Editing a minibinder against a DUF5318 protein

The target is a DUF5318 domain-containing protein from Actinomycetota.

Target sequence: MPYHPGLASEDAEAGFGEVDYRLQRRRLLRDIERGIVNRDEACEIHPELLRVARNAAPHMGGSCPLCNEDELRLVAYVFGPRLGPGGKCVVSDHELQRIGRRQGHFVSYEVEVCTKCRWNYLLRRYPLH

Starting binder: QKIPEAPKPYKQQKPGYTAHEVKYKSKVDLQEIAKKLLEKFPDLIAAVDEEGNTLYIQIPDESLIEKIDDFLDSIQ

Predicted starting complex, target first:
């Protein structure tokens, strides 16, 4: 599912279970190939997400599904107690594990971002432990 | 046999299963789609969100993702 900053704040209290968006990702990419969905819509991205992806996020391996460049980055947005309504942007596994050990329910939204063509997609939503 | 309405998302995930979402842009008969899906893949768990026009699926084996995607495309 394409990532929007407001989406996770509405679902943060739900906090349950892992959701994998790879099936929906395949469907979206097929619709783009068929001309049903405009490619430019898939490349609309929030400026802060793009900035973090370019400047801080690690390479995730694999090629961008739209432009085929090796420019995919992985960004996590974590929601939960004391992280504020916009959540916390996290780019290291070590910090994710630290947050997961804190008291309370935390949910991570894992987003892939192409820093070349601005493809961005929510890959997974999962609780931290 | 009515497919249950899913609360947001997946209050109960079966161990060993991965949860997936299929969101439709146009109004579709989610109940009928889910029934056909479960007839073809009886080991799946399915739930529908009529308000969100979304099908929720729990899959026991990642190797099924491509086959499920192909099936859903074939009935659309």

All structures and effects on binding described here are computed predictions, not measurements.

What happens if the binder's Pro7, in a loop, goes to Asn and His20, on the first strand, to Phe?

Prediction: The candidate is a better predicted binder and becomes the parent, the design that receives further edits. Phe20 loses histidine's hydrogen bond to the target's Asp20 backbone but still rests against target Asp20 and Leu23, while binder Glu21 gains a backbone bond to Asp20. Position 7 has no lasting contact, so a nonpolar ring beside leucine is the likelier cause, though neither edit is tested alone.

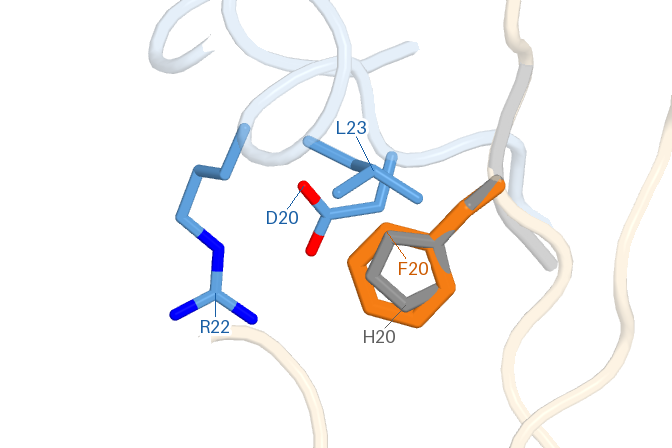
His20 to Phe by target Asp20, Arg22 and Leu23, with the old side chain gray, the new orange and the target's residues blue. Here and below, any dashes link polar atoms that lie close in one sampled model; the text follows the consensus of the predictions, so the two can differ.

How about Pro9 to Phe in the loop, with Asp73 to Tyr on the second helix?

Prediction: The pair is predicted to be deleterious. Tyr73 touches target Arg30 and Arg34 and hydrogen-bonds to the latter, but it lacks aspartate's salt bridges to them, which may be the cost. Position 9 stays unengaged.

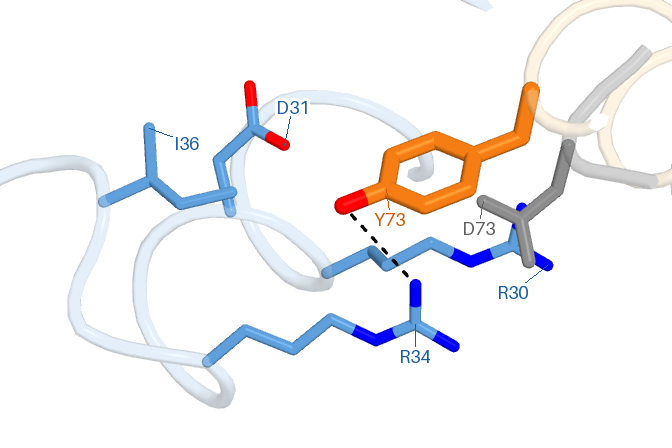
Asp73 to Tyr near target Arg30 and Arg34.

Suppose Phe20 goes to Asn and Asp73 to Val?

Prediction: This is a far poorer predicted binder. It cannot be placed reliably on the target, so its contacts are unknown. Losing both the ring beside target Leu23 and the charge facing target Arg30 and Arg34 is a plausible reason.

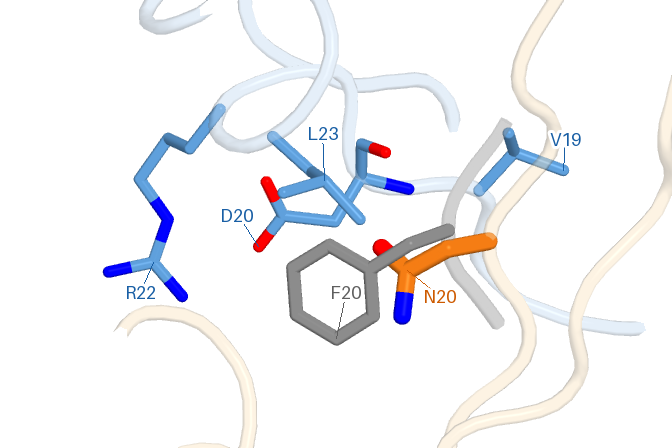
Phe20 to Asn, laid onto the parent's pose, near target Asp20, Arg22 and Leu23.

What does one extra carbon do, with Val22 to Ile on the first strand?

Prediction: The edit is predicted to be deleterious. Isoleucine meets target Leu23 and Arg27 as valine does, and binder Ile57 and Ile65 also reach Leu23. The contacts do not explain the decline.

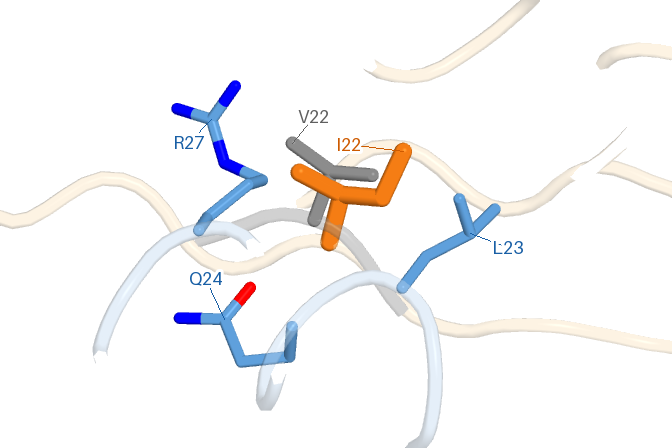
Val22 to Ile beside target Leu23, Gln24 and Arg27.

On the same strand, what of Ala19 to Met with Tyr24 to Asp?

Prediction: A poorer predicted binder results. It docks differently, with Met19 against target Val19, Tyr21 and Gln24, while Asp24 loses tyrosine's contact with target Arg27. Either edit could be responsible.

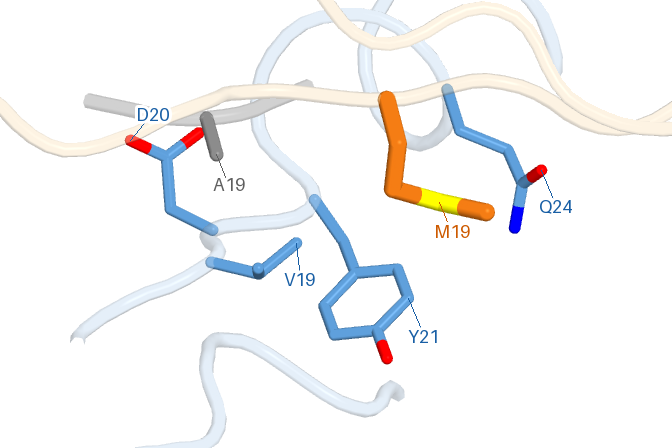
Ala19 to Met near target Val19, Tyr21 and Gln24, with the parent laid onto the new pose.

What follows from Phe20 to Tyr and, in the second helix, Asp69 to Pro?

Prediction: Together they are predicted to be deleterious. Tyr20 adds a hydrogen bond to target Arg22, but Pro69 gives up the salt bridges to target Arg26 and Arg30. The lost charge, or proline's tendency to disrupt helices, may outweigh the gain.

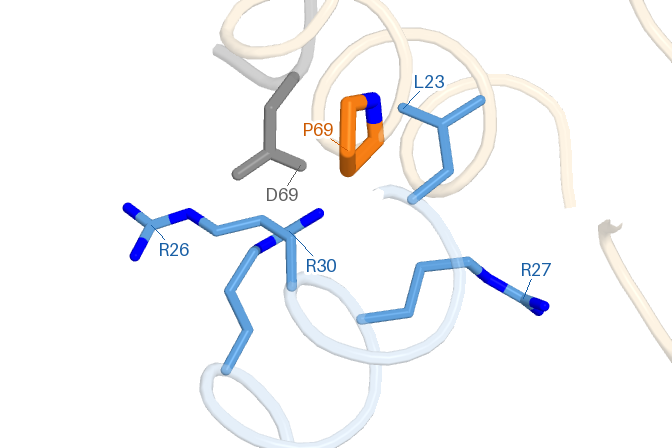
Asp69 to Pro among target Leu23, Arg26, Arg27 and Arg30.

How does Glu66 to Asn, on that helix, fare?

Prediction: It makes a poorer predicted binder. Glutamate lies against target Arg26, and asparagine keeps that contact while adding hydrogen bonding. The contacts offer no clear reason for the drop.

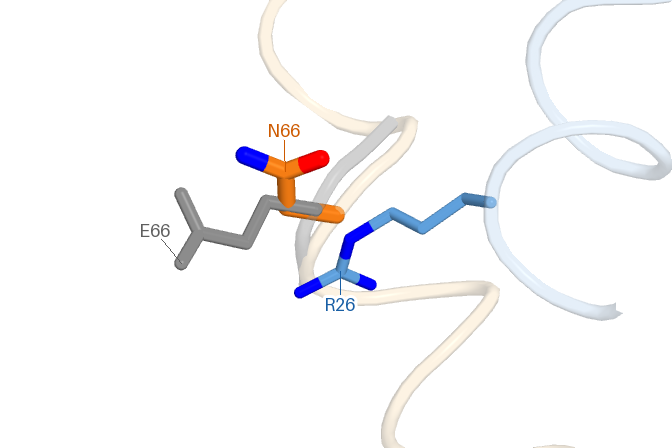
Glu66 to Asn beside target Arg26.

And Glu62 to Leu, one helical turn earlier?

Prediction: This edit is predicted to be deleterious. Glu62 sits near the like charge of target Asp20 but forms a salt bridge with target Arg22, which leucine only grazes. The backbone bond from binder Glu21 to Asp20 also disappears. The bridge seems worth more than relief from the repulsion.

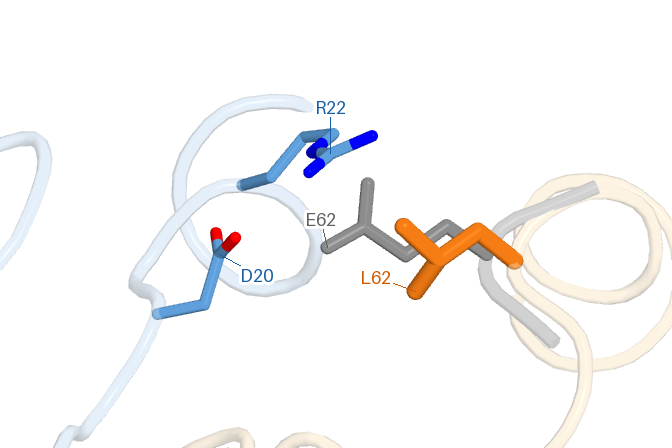
Glu62 to Leu near target Asp20 and Arg22.

What if Ile65, on the same helix, goes to Phe?

Prediction: The candidate is a poorer predicted binder. The ring presses on target Arg22, Leu23 and Arg26, which isoleucine hardly reaches, but binder Glu21 loses its backbone bond and binder Glu66 its contact with Arg26. The added bulk may unseat other parts of the interface.

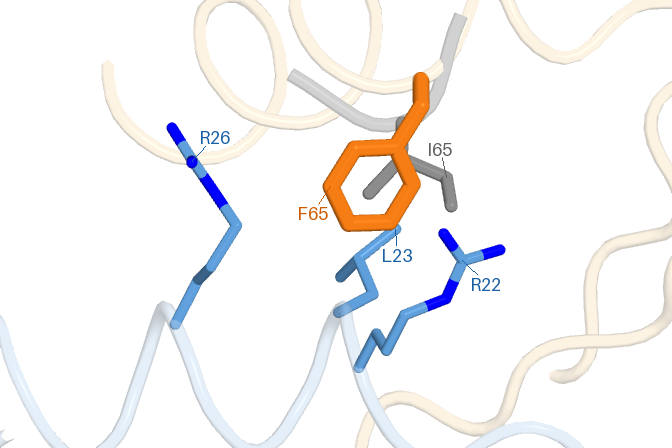
Ile65 to Phe by target Arg22, Leu23 and Arg26.

What comes of Asp69 to Glu together with Asp73 to Asn?

Prediction: The combination is predicted to be strongly deleterious, and no dependable docking emerges. In the parent these aspartates pair with target Arg26, Arg30 and Arg34. Lengthening one and neutralizing the other may break up that network.

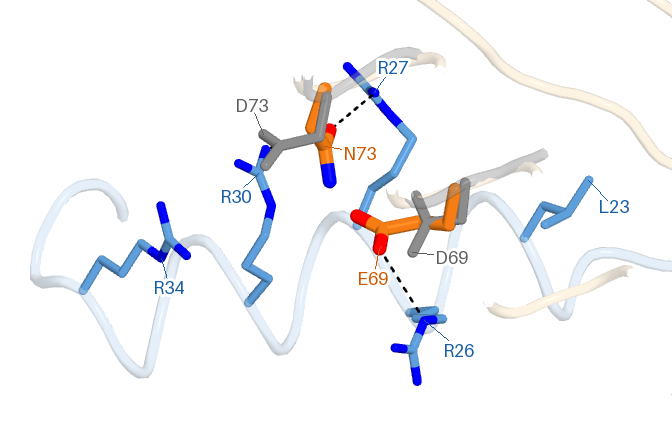
Asp69 to Glu and Asp73 to Asn, with target Arg26, Arg30 and Arg34.

How about Lys23 to Arg on the first strand, with Glu62 to Lys?

Prediction: The result is a far poorer predicted binder. Binder Arg23 keeps the backbone hydrogen bond to target Gln24, but the binder shifts and the salt bridge to target Arg22 is gone. A positive Lys62 probably suits this arginine-rich face badly, although the edits are not separated.

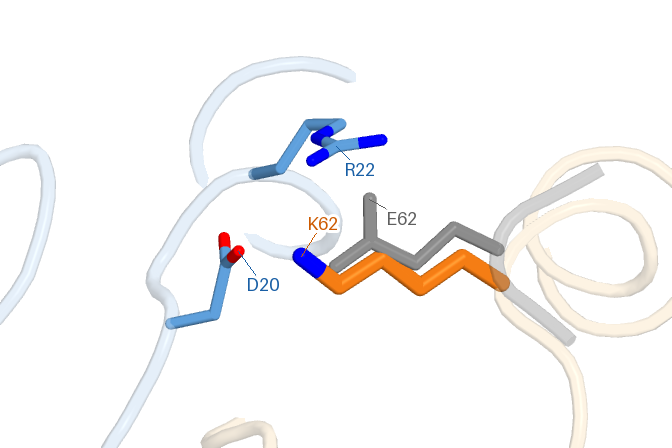
Glu62 to Lys near target Asp20 and Arg22.

Suppose Gln13, in a loop, goes to Leu and Glu21, on the first strand, to Ile?

Prediction: The pair is predicted to be neutral, and the parent stays. Leu13 loses glutamine's hydrogen bond to the target's Glu18 backbone. Ile21 adds contact with target Glu13 and Val19 but lacks the backbone bond to target Asp20. Gains and losses may cancel.

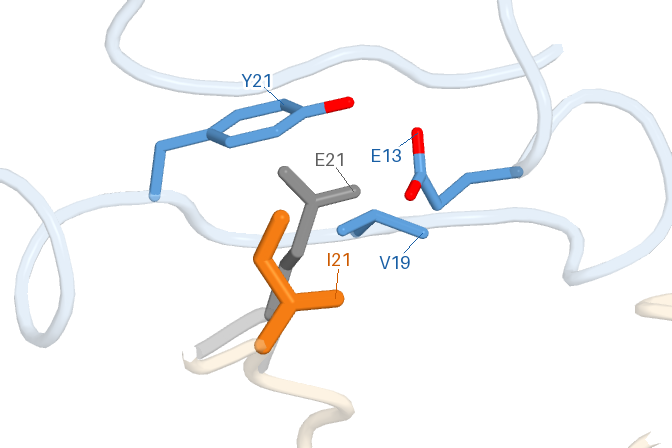
Glu21 to Ile beside target Glu13, Val19 and Tyr21.

What about Tyr10 to Ile in the loop, with Asp73 to Glu?

Prediction: Predicted binding is about unchanged, and neither edit is kept. Ile10 still touches target Gly17 but loses target Phe16 and Arg125. Glu73 preserves the salt bridges to target Arg30 and Arg34, suggesting that charge matters more than length here.

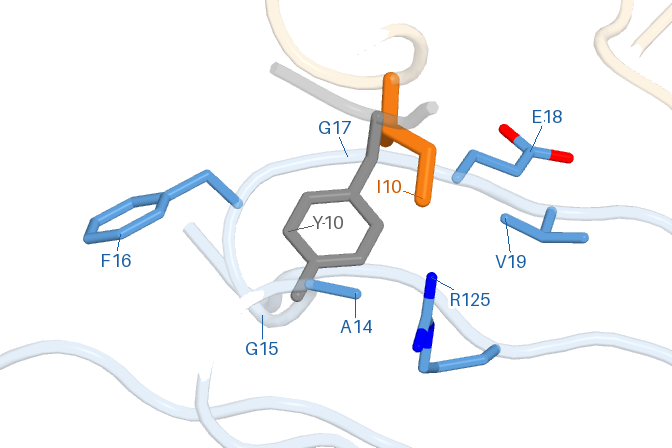
Tyr10 to Ile near target Phe16, Gly17 and Arg125.

What does a polar side chain do on the strand, with Val22 to Gln?

Prediction: It is predicted to be neutral and is not adopted. Glutamine gives up valine's contacts with target Leu23 and Arg27, and binder Phe20 also disengages. In the shifted pose, binder Tyr17 bonds to the backbone of target Glu18 and Asp20, perhaps compensating.

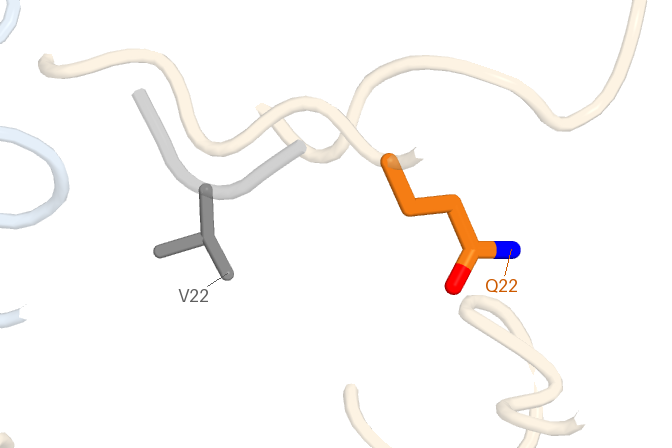
Val22 to Gln, with the parent laid onto the new pose and no target residue near enough to draw.

And Glu21 to Tyr?

Prediction: This is a better predicted binder, and it becomes the parent. The new residue keeps the backbone bond to target Asp20 and the contact with the target's own Tyr21, and it also reaches target Met1, Val19 and Gln24. Binder Ala19 gains a backbone bond to target Glu18. The broad ring appears to cover a largely nonpolar patch and help the strands pair.

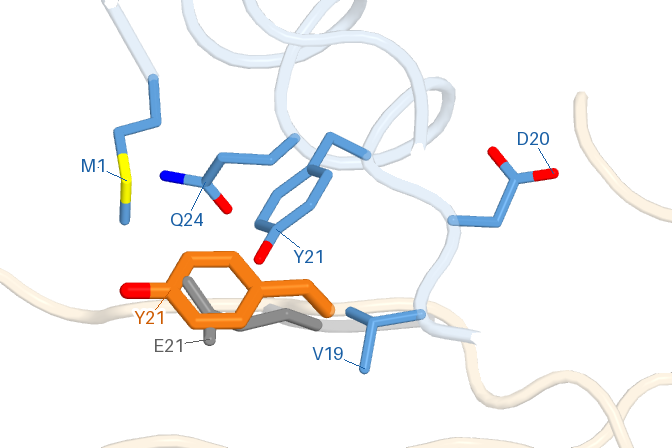
Glu21 to Tyr among target Met1, Val19, Asp20, Tyr21 and Gln24.

What if Tyr10 goes to Arg while the binder's Tyr21 returns to Glu?

Prediction: These edits are predicted to be deleterious. Arg10 gains a backbone bond to target Gly15, but Glu21 loses the ring's contacts with target Met1, Val19 and Gln24, and binder Ala19 no longer pairs with target Glu18.

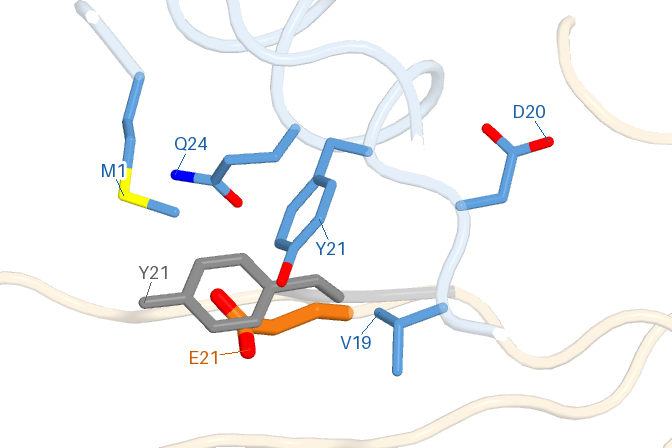
Tyr21 to Glu near target Met1, Val19, Tyr21 and Gln24.

What does Tyr10 to Arg do alone?

Prediction: It is predicted to be neutral, so the parent stands. The pose shifts, but neither tyrosine nor arginine holds a lasting target contact here. This points to the loss of binder Tyr21 as the cause of the previous decline.

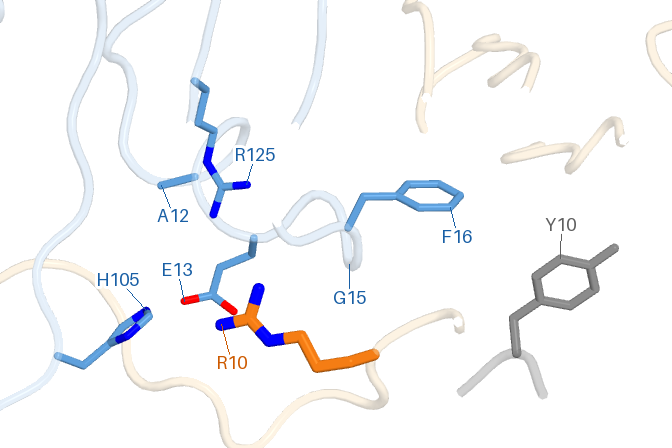
Tyr10 to Arg near target Glu13, Gly15 and Phe16, with the parent laid onto the new pose.

How does reversing a charge on the strand, Lys23 to Glu, turn out?

Prediction: The candidate is a far poorer predicted binder. The backbone bond to target Gln24 survives, but the binder moves, parting its Thr18 and Ala19 from target Glu18 and its Tyr21 from target Met1. Lysine's own contact is through the backbone, so why its side chain matters is unclear.

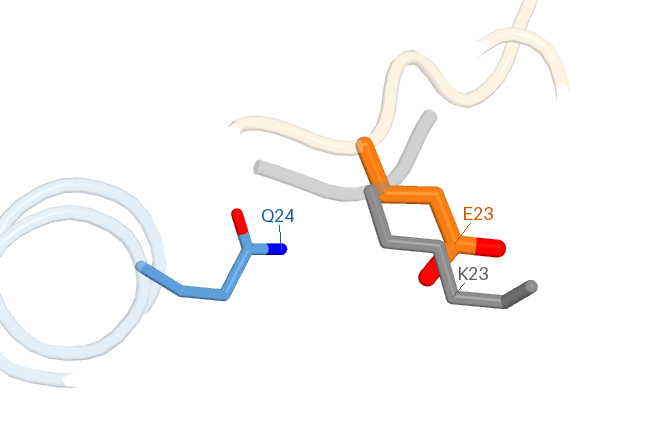
Lys23 to Glu beside target Gln24.

The best design overall carries Pro7 to Asn, His20 to Phe and Glu21 to Tyr. It is a far better predicted binder than the start, with a confidently modelled interface.

Final binder: QKIPEANKPYKQQKPGYTAFYVKYKSKVDLQEIAKKLLEKFPDLIAAVDEEGNTLYIQIPDESLIEKIDDFLDSIQ

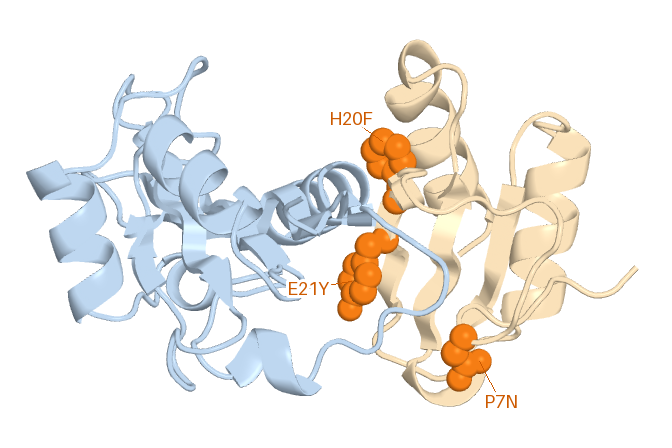
The final complex, with the target pale blue, the binder pale orange and the side chains that differ from the start as orange spheres.

What, then, does this target want? The predictions favor a binder strand whose backbone, at positions 19 and 21, pairs with target Glu18 and Asp20. They favor aromatic side chains along it: Phe20 against target Arg22 and Leu23 and, most clearly, Tyr21 over target Met1, Val19, Tyr21 and Gln24. On the binder's helix they favor acids facing the target's arginines, with Glu62 toward Arg22, Asp69 toward Arg26 and Arg30, and Asp or Glu at 73 toward Arg30 and Arg34.

The predictions disfavor removing or reversing those charges, replacing binder Glu66 with Asn or Lys23 with Glu, and enlarging binder Val22 to Ile or Ile65 to Phe. Several poorer predicted binders gain contacts, so a new contact is best judged together with what happens to the strand pairing and the salt bridges.